# Shaping a minibinder against a bacteriocin-protection protein

The target is a bacteriocin-protection protein, possibly just one domain of it.

Target sequence: MKANDDLPVVTFETREQLRAWLMENHATSAGIWLRIYKKASGVQSVAFEEVLDEGLCFGWSESMRRKGDEQSYLQKFTPRRTKGTTSKRNLEHAKRLIEEGKMMPAGLRALGMA

Starting binder sequence: QNVEEFLKRFGKLSPEQKEMFLEAAFFSFANMLKEELKKNGGNISSSQLEEIFKRFFEDWADAFPEEEQ

The predicted pose of the binder on its target:
């Protein structure tokens, strides 16, 4: 009843694991369902805000969210299909990520900046 | 070598895009160096530096793929 879009369900314990996956797969993957564990569960997983940051870095975006199990939810996470208008908030986050050295070319292209 | 391809694609960017691209690339490279220094107690061999530069160039010089092939 959960992930039903043919996209694989994947869990990352750390932001670094998510980023390593994106480094390898961001240009070729059609997307994944990220299993994110609720903070109260005590299970280690990437935080939603880390997913947002890495999405900006690689030109991926979050969208639909579904119930996982009692301890988790599934977050649809896919390549951004259009260079669409980027919010002022996202541009501010992008500037921070650039200064942190985390921004990638794919993220710049998705923001309409390359 | 991808230098010629980089120059061609970089030249197509607007002045504002060139500045943003260079800023992002410089910080990315600096971060790669800092992380390597941390791993190695503040030192980087010439072969490690060469590998970091090669990886940076692959990430950033080919950042502008032609319209989906």
């Amino acid at each position: 009843m959960k992930a039903n879009d043919d996209l694989p369900v994947v869990t990352f314990e750390t932001r670094e694991q998510l980023r390593a996956w994106l480094m390898e797969n961001h240009a070729t993957s059609a997307g994944i369902w990220l299993r994110i564990y609720k903070k109260a569960s005590g299970v280690q997983s990437v935080a939603f805000e880390e997913v947002l940051d890495e999405g900006l870095c690689f030109g991926w975006s979050e969208s639909m969210r579904r119930k996982g199990d009692e301890q988790s939810y599934l977050q649809k996470f896919t390549p951004r299909r259009t260079k669409g208008t980027t919010s002022k908030r996202n541009l501010e986050h992008a500037k921070r990520l650039i200064e942190e050295g985390k921004m990638m070319p794919a993220g710049l292209r998705a923001l309409g900046m390359a | 070598q991808n230098v010629e391809e980089f120059l061609k694609r970089f030249g197509k960017l607007s002045p504002e895009q060139k500045e943003m691209f260079l800023e992002a690339a410089f910080f990315s490279f600096a971060n790669m160096l800092k992380e390597e220094l941390k791993k190695n107690g503040g030192n980087i061999s010439s072969s490690q530096l060469e590998e970091i530069f090669k990886r940076f160039f692959e990430d950033w010089a080919d950042a502008f793929p032609e319209e989906e092939q």

All structures and outcomes here come from computer prediction, and real binding may differ.

## Contacts along the target's C-terminal stretch

Do glutamate in place of the binder's Gln17 and glutamine in place of its Phe64 strengthen, weaken or preserve binding? They are predicted to weaken it greatly, so the starting design remains the reference, the best so far. Gln17, in helix 2, rests against target Met113, while Phe64, in a loop, only grazes target Arg109 and Ala114. The candidate cannot be placed reliably. Added charge or the loss of a ring that supports the binder's fold could be responsible.

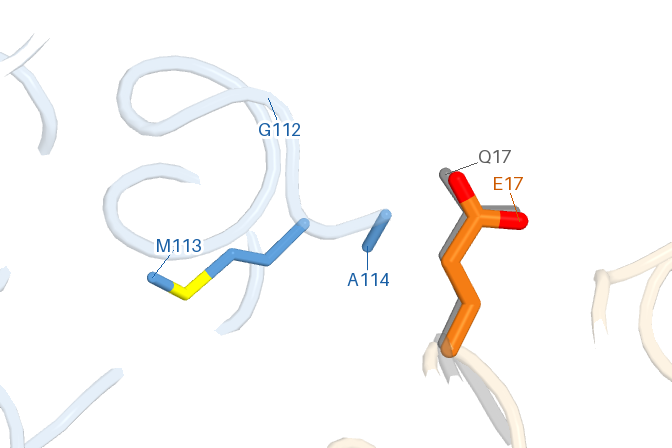
Glutamate in place of Gln17, overlaid on the earlier pose near target Met113, with old side chains gray, new ones orange and target residues blue. In every panel, a dashed line is a polar contact in that particular model; the text goes by what most predictions agree on, which may be fewer bonds.

Are serine in place of Asn31 and glutamate in place of Pro65 likely to make the binder stickier? No, likely less sticky, and both are dropped. In the reference, Asn31 lies against target Gly101 and Pro65 against target Arg109. The new pose is uncertain, but serine may be too short, and removing proline may loosen the loop.

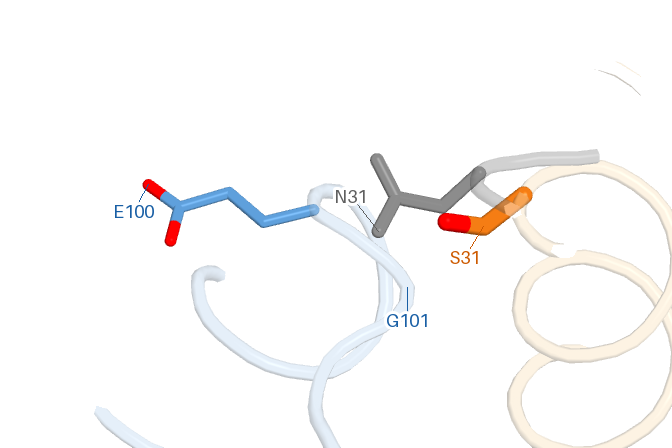
Serine in place of Asn31, near target Glu100 and Gly101.

Is binding preserved, improved or reduced with glutamine in place of Glu23, tryptophan in place of Phe27 and serine in place of Asp59? Reduced, by prediction, so the reference stands. The binder's Glu23 and Phe27 flank target Ile98 and Glu99, and its Asp59 meets target Met104. No dependable pose emerges. Glutamine should ease repulsion from Glu99, but tryptophan's bulk or serine's short reach may outweigh that.

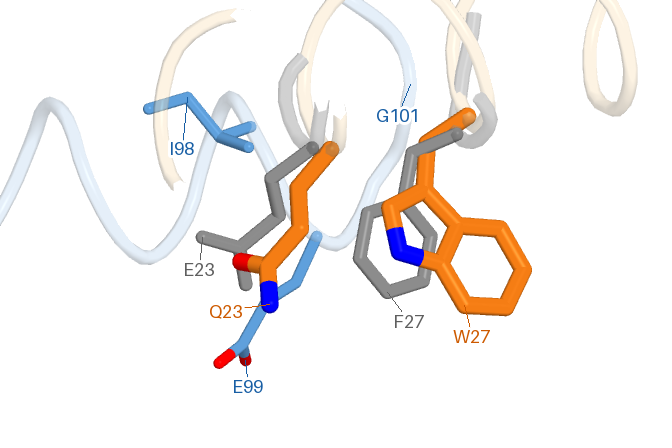
Tryptophan in place of Phe27 and glutamine in place of Glu23, near target Ile98 and Glu99.

What happens with phenylalanine in place of Trp60 and aspartate in place of Ala63? Predicted binding falls sharply, and neither swap is kept. Trp60, in helix 3, covers target Met104, Pro105 and Leu108. Ala63 touches Pro105 and forms a backbone hydrogen bond with target Arg109. The candidate's position is unresolved; plausibly, this greasy patch suits neither a smaller ring nor a nearby charge.

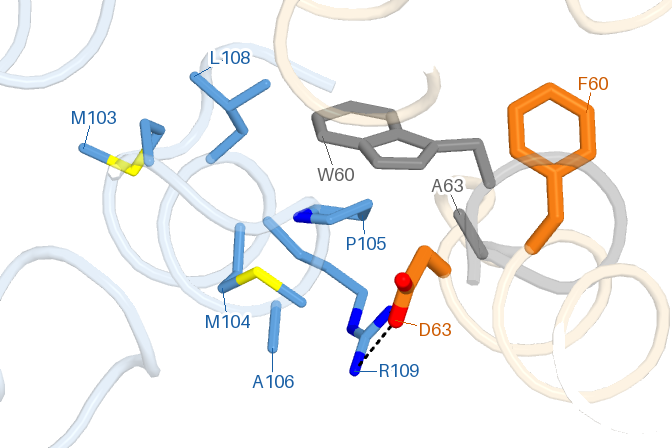
Aspartate in place of Ala63 and phenylalanine in place of Trp60, near target Met104, Pro105, Leu108 and Arg109.

## The surface from target Ile98 to Pro105

Do asparagine in place of Phe27 and isoleucine in place of Asp59 leave binding intact? Yes, and they are predicted to improve it, making this the new reference. Asn27 trades the ring's packing for a hydrogen bond to the backbone of target Ile98. Where aspartate met only target Met104, Ile59 also reaches target Met23 and Pro105. A nonpolar side chain should suit those neighbors better, though either swap could supply the gain.

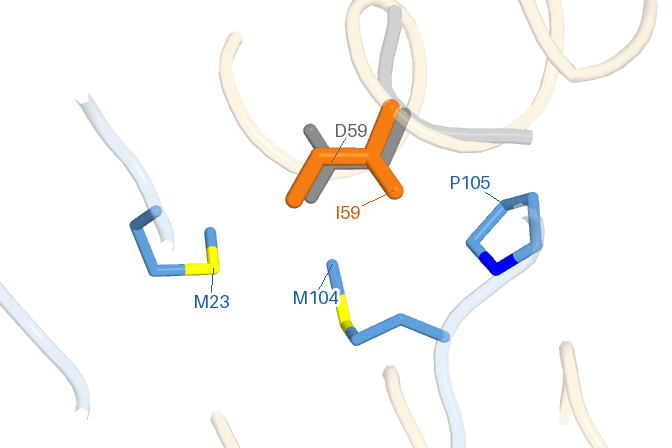
Isoleucine in place of Asp59, near target Met23, Met104 and Pro105.

Would arginine in place of Ala24 and methionine in place of Ile59 make the binder better? Probably not; it looks far worse, and the reference holds. Ala24 sits against target Ile98, where a long, charged side chain may not fit. Methionine stays nonpolar but gives up isoleucine's compact, branched shape. Without a trustworthy pose, these remain guesses.

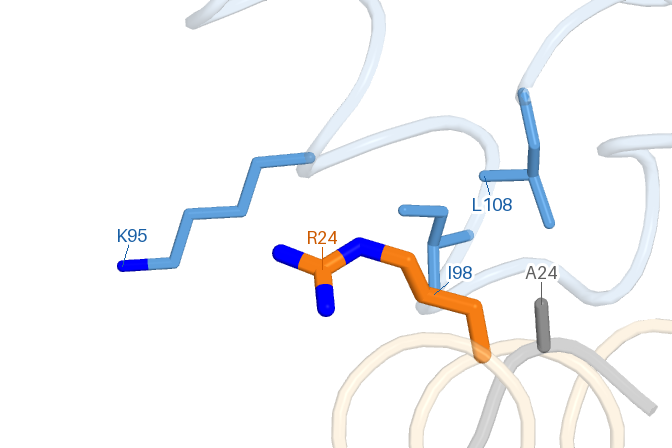
Arginine in place of Ala24, overlaid on the earlier pose near target Lys95, Ile98 and Leu108.

What is the best estimate for threonine in place of Ser28 and methionine in place of Phe64: stronger, weaker or unchanged binding? Weaker, by this estimate, so both are discarded. Thr28 settles against target Gly101, which serine merely brushed, and Met64 stays as marginal to target Arg109 as phenylalanine was. These contacts do not explain the decline.

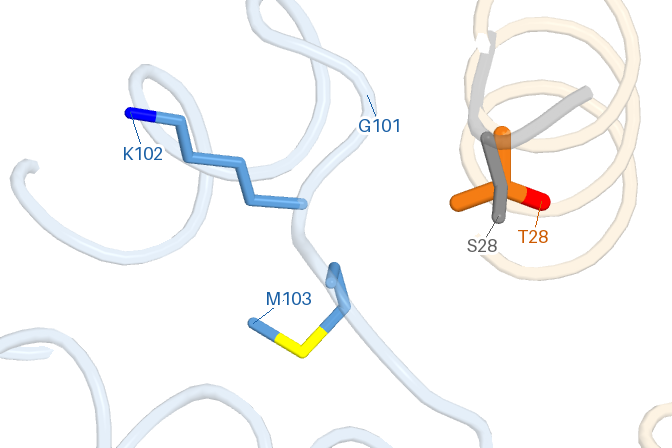
Threonine in place of Ser28, near target Gly101, Lys102 and Met103.

Are lysine in place of Glu23, histidine in place of Ser28 and tyrosine in place of Asn31 likely to make the binder stickier? Yes, likely stickier, and this candidate becomes the reference. Lys23 keeps the contact with target Ile98 and forms a salt bridge with target Glu99. His28 hydrogen-bonds to the backbone of target Gly101 and leans on Met104, while Tyr31 extends its predecessor's Gly101 contact to Lys102. Complementary charge and longer reach may both help.

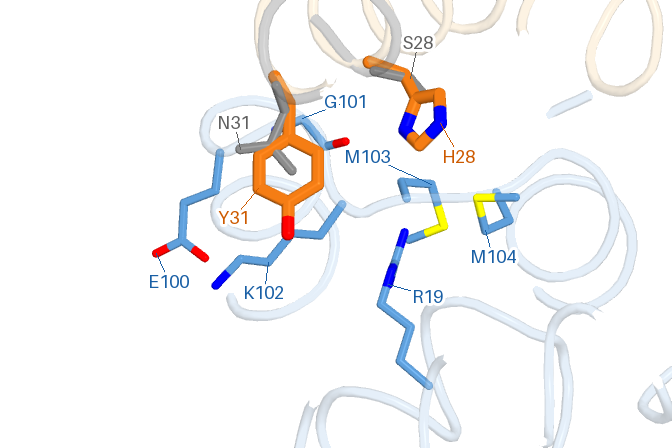
Tyrosine in place of Asn31 and histidine in place of Ser28, near target Gly101, Lys102 and Met104.

## The target's tail and the Pro105 helix

Is binding preserved, improved or reduced with arginine in place of Gln17 and proline in place of Tyr31? Greatly reduced, the prediction says, and neither carries forward. In the reference, Gln17 hydrogen-bonds to the backbone of target Gly112 and lies against Met113 and Ala114. The candidate has no convincing pose. Arginine may spoil that fit, and proline, which lacks a backbone amide hydrogen, may distort helix 2.

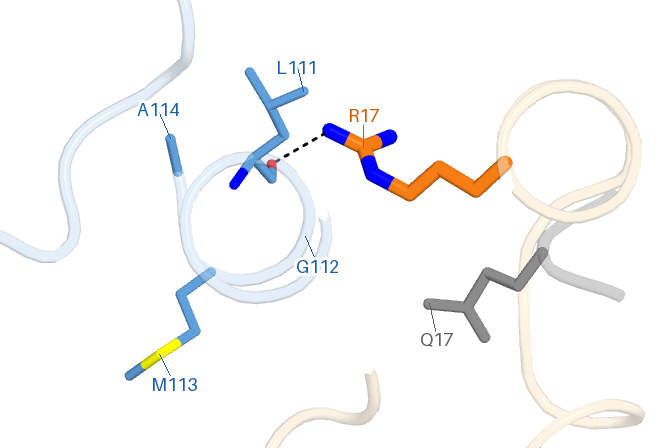
Arginine in place of Gln17, near target Gly112, Met113 and Ala114.

What happens with glutamate in place of Gln17 and leucine in place of Phe21? Binding likely goes down, so the reference stays. Glu17 loses the hydrogen bond and only skims target Gly112 and Met113, perhaps because a carboxylate cannot donate to a backbone carbonyl. Leu21 gives up target Ala114 for a faint touch on Leu108, and the binder's Leu13 also leaves Ala114.

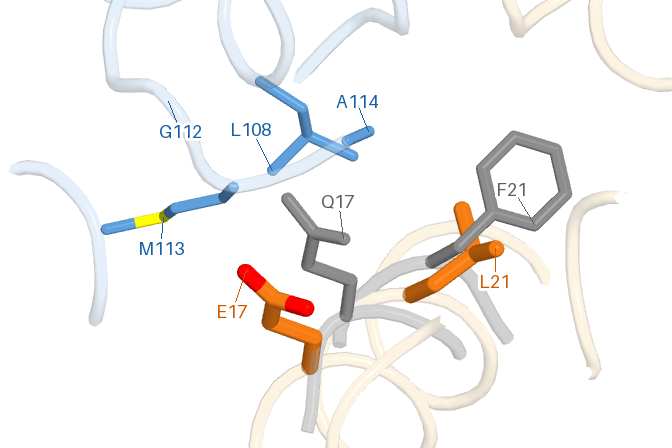
Glutamate in place of Gln17 and leucine in place of Phe21, near target Leu108 and Gly112 to Ala114.

Do leucine in place of Phe21 and glutamate in place of Ile59 leave binding intact? No, they are expected to impair it and are set aside. Leu21 again misses target Ala114. Glu59 retains target Met104 but loses Pro105, suggesting that charge suits this patch poorly. The binder's Ala63 and Pro65 also lose their hold on target Arg109.

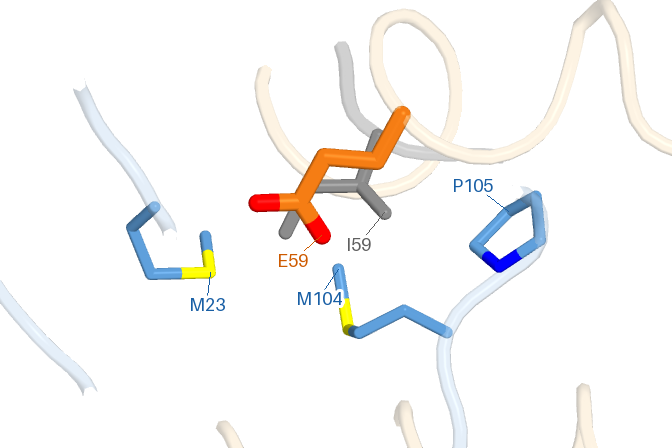
Glutamate in place of Ile59, near target Met23, Met104 and Pro105.

Would threonine in place of Ala63 and aspartate in place of Pro65 make the binder better? Probably not; it looks worse, leaving the reference unchanged. Thr63 keeps alanine's contacts, but Asp65 has no lasting contact with target Arg109 despite their opposite charges. Farther away, the binder's Leu13 slips off target Ala114 and its Met20 off target Ile98. Proline's rigid ring may matter more here than charge.

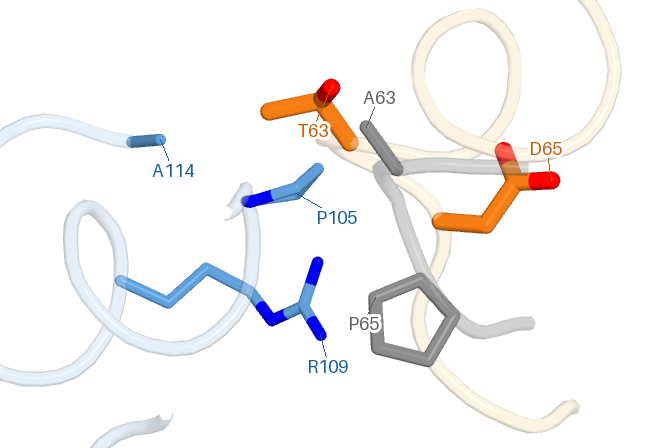
Threonine in place of Ala63 and aspartate in place of Pro65, near target Pro105 and Arg109.

## The binder's second helix and C-terminal loop

Do tyrosine in place of Met20 and arginine in place of Tyr31 strengthen, weaken or preserve binding? They strengthen it, by this estimate, and the candidate takes over as reference. Tyr20 keeps target Met113 and exchanges Ile98 for Lys95, whose long side chain can lie along a ring. Arg31 still covers target Gly101 and Lys102, although it nears the like-charged target Arg19. The binder's Ala24 gains target Met103, and its His28 now packs against Gly101 instead of hydrogen-bonding to it. Better overall packing may offset the repulsion.

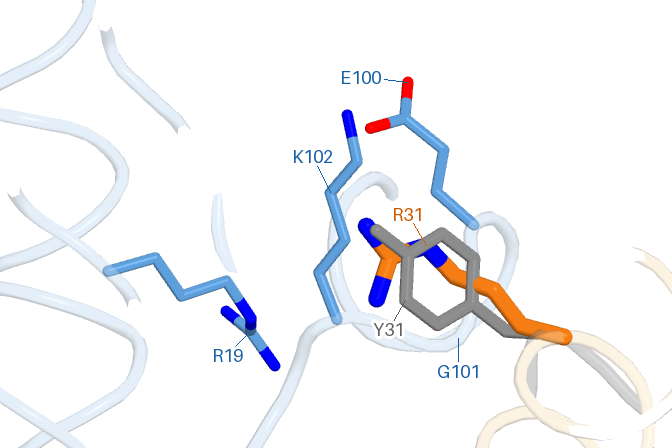
Arginine in place of Tyr31, near target Arg19, Gly101 and Lys102.

Are arginine in place of Leu13, glutamate in place of Gln17 and glutamate in place of Ala24 likely to make the binder stickier? No, likely far less sticky, and all are rejected. The prediction cannot settle on a pose. Each swap puts charge at an uncharged contact: Leu13 and Gln17 meet the target's tail, and Ala24 nestles against target Ile98 and Met103, where burying a carboxylate is probably costly.

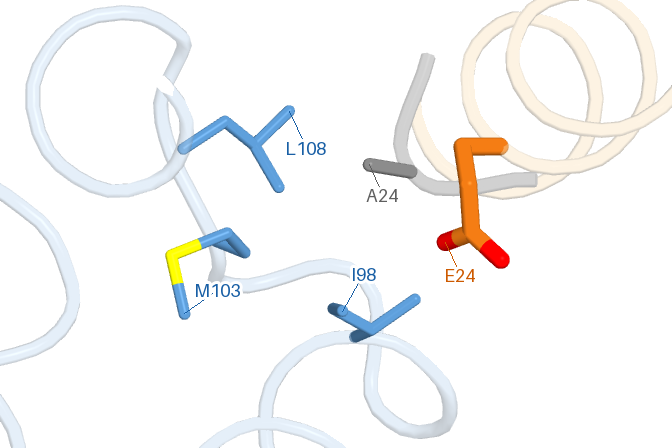
Glutamate in place of Ala24, near target Ile98, Met103 and Leu108.

Is binding preserved, improved or reduced with histidine in place of Tyr20, methionine in place of Phe21 and arginine in place of Lys23? Reduced, in the prediction, so the reference remains. His20 loses target Lys95, and Met21 hardly reaches target Ala114. Arg23 keeps the salt bridge with target Glu99 but not lysine's packing against Ile98 and Glu99. The binder's His28 regains target Met104, apparently too little to compensate.

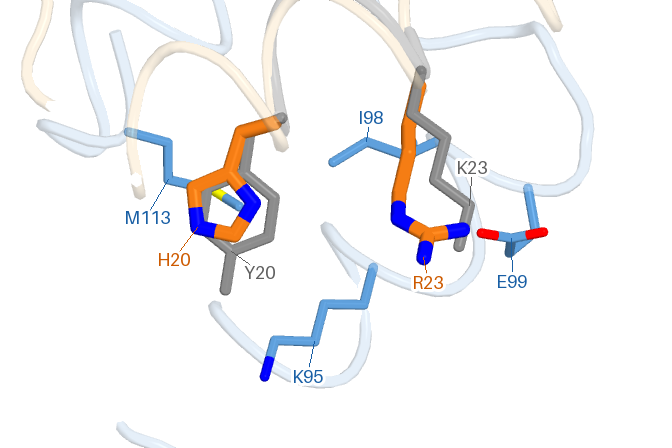
Histidine in place of Tyr20 and arginine in place of Lys23, near target Lys95, Ile98, Glu99 and Met113.

What happens with methionine in place of Glu67 and glutamine in place of Glu68? Binding likely stays about the same, and the reference is retained. Neither loop position holds a steady target contact before or after, which probably explains the indifference. The binder's His28 picks up target Met104 without evident benefit.

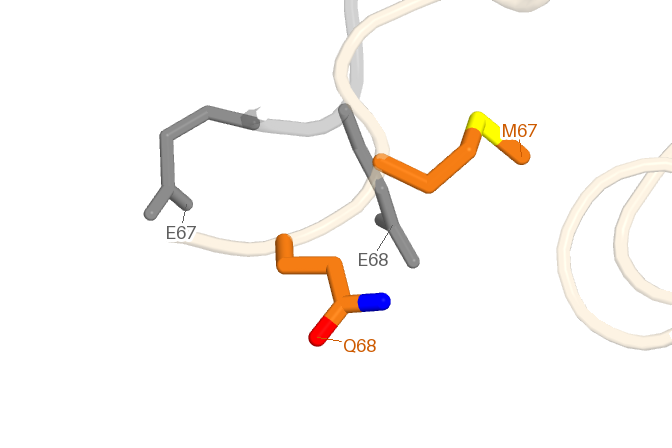
Methionine in place of Glu67 and glutamine in place of Glu68, with the old binder overlaid on the new pose and no target residue close enough to draw.

## What the target asks of a binder

The best design carries Tyr20, Lys23, Asn27, His28, Arg31 and Ile59. It is predicted to bind far better than the start, with a confidently modelled interface.

Final binder sequence: QNVEEFLKRFGKLSPEQKEYFLKAAFNHFARMLKEELKKNGGNISSSQLEEIFKRFFEIWADAFPEEEQ

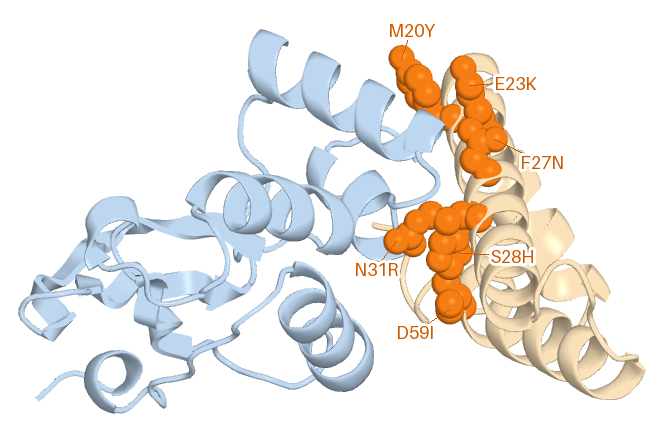
The final complex, with the target pale blue, the binder pale orange and side chains that differ from the start as orange spheres.

Because swaps always came in groups, each preference is an inference. Along the binder's helix 2, the predictions favor a small Ala24 against target Ile98 and Met103, an Asn27 that bonds to the Ile98 backbone, and a positive Lys23 opposite target Glu99. His28 and a large residue at 31 cover the target's Gly101 loop. Aromatic rings at 20 and 21, with Leu13 and a neutral, hydrogen-bonding Gln17, hold target Lys95 and the tail from Gly112 to Ala114.

In helix 3, the predictions favor nonpolar Ile59 and Trp60 over the target's Met104, Pro105 and Leu108 patch, followed by Ala63 and Pro65 beside target Arg109. They argue against charge at binder positions 17, 24 and 59, proline at 31, acidic residues at 65, and giving up the rings at 20, 21, 60 or 64.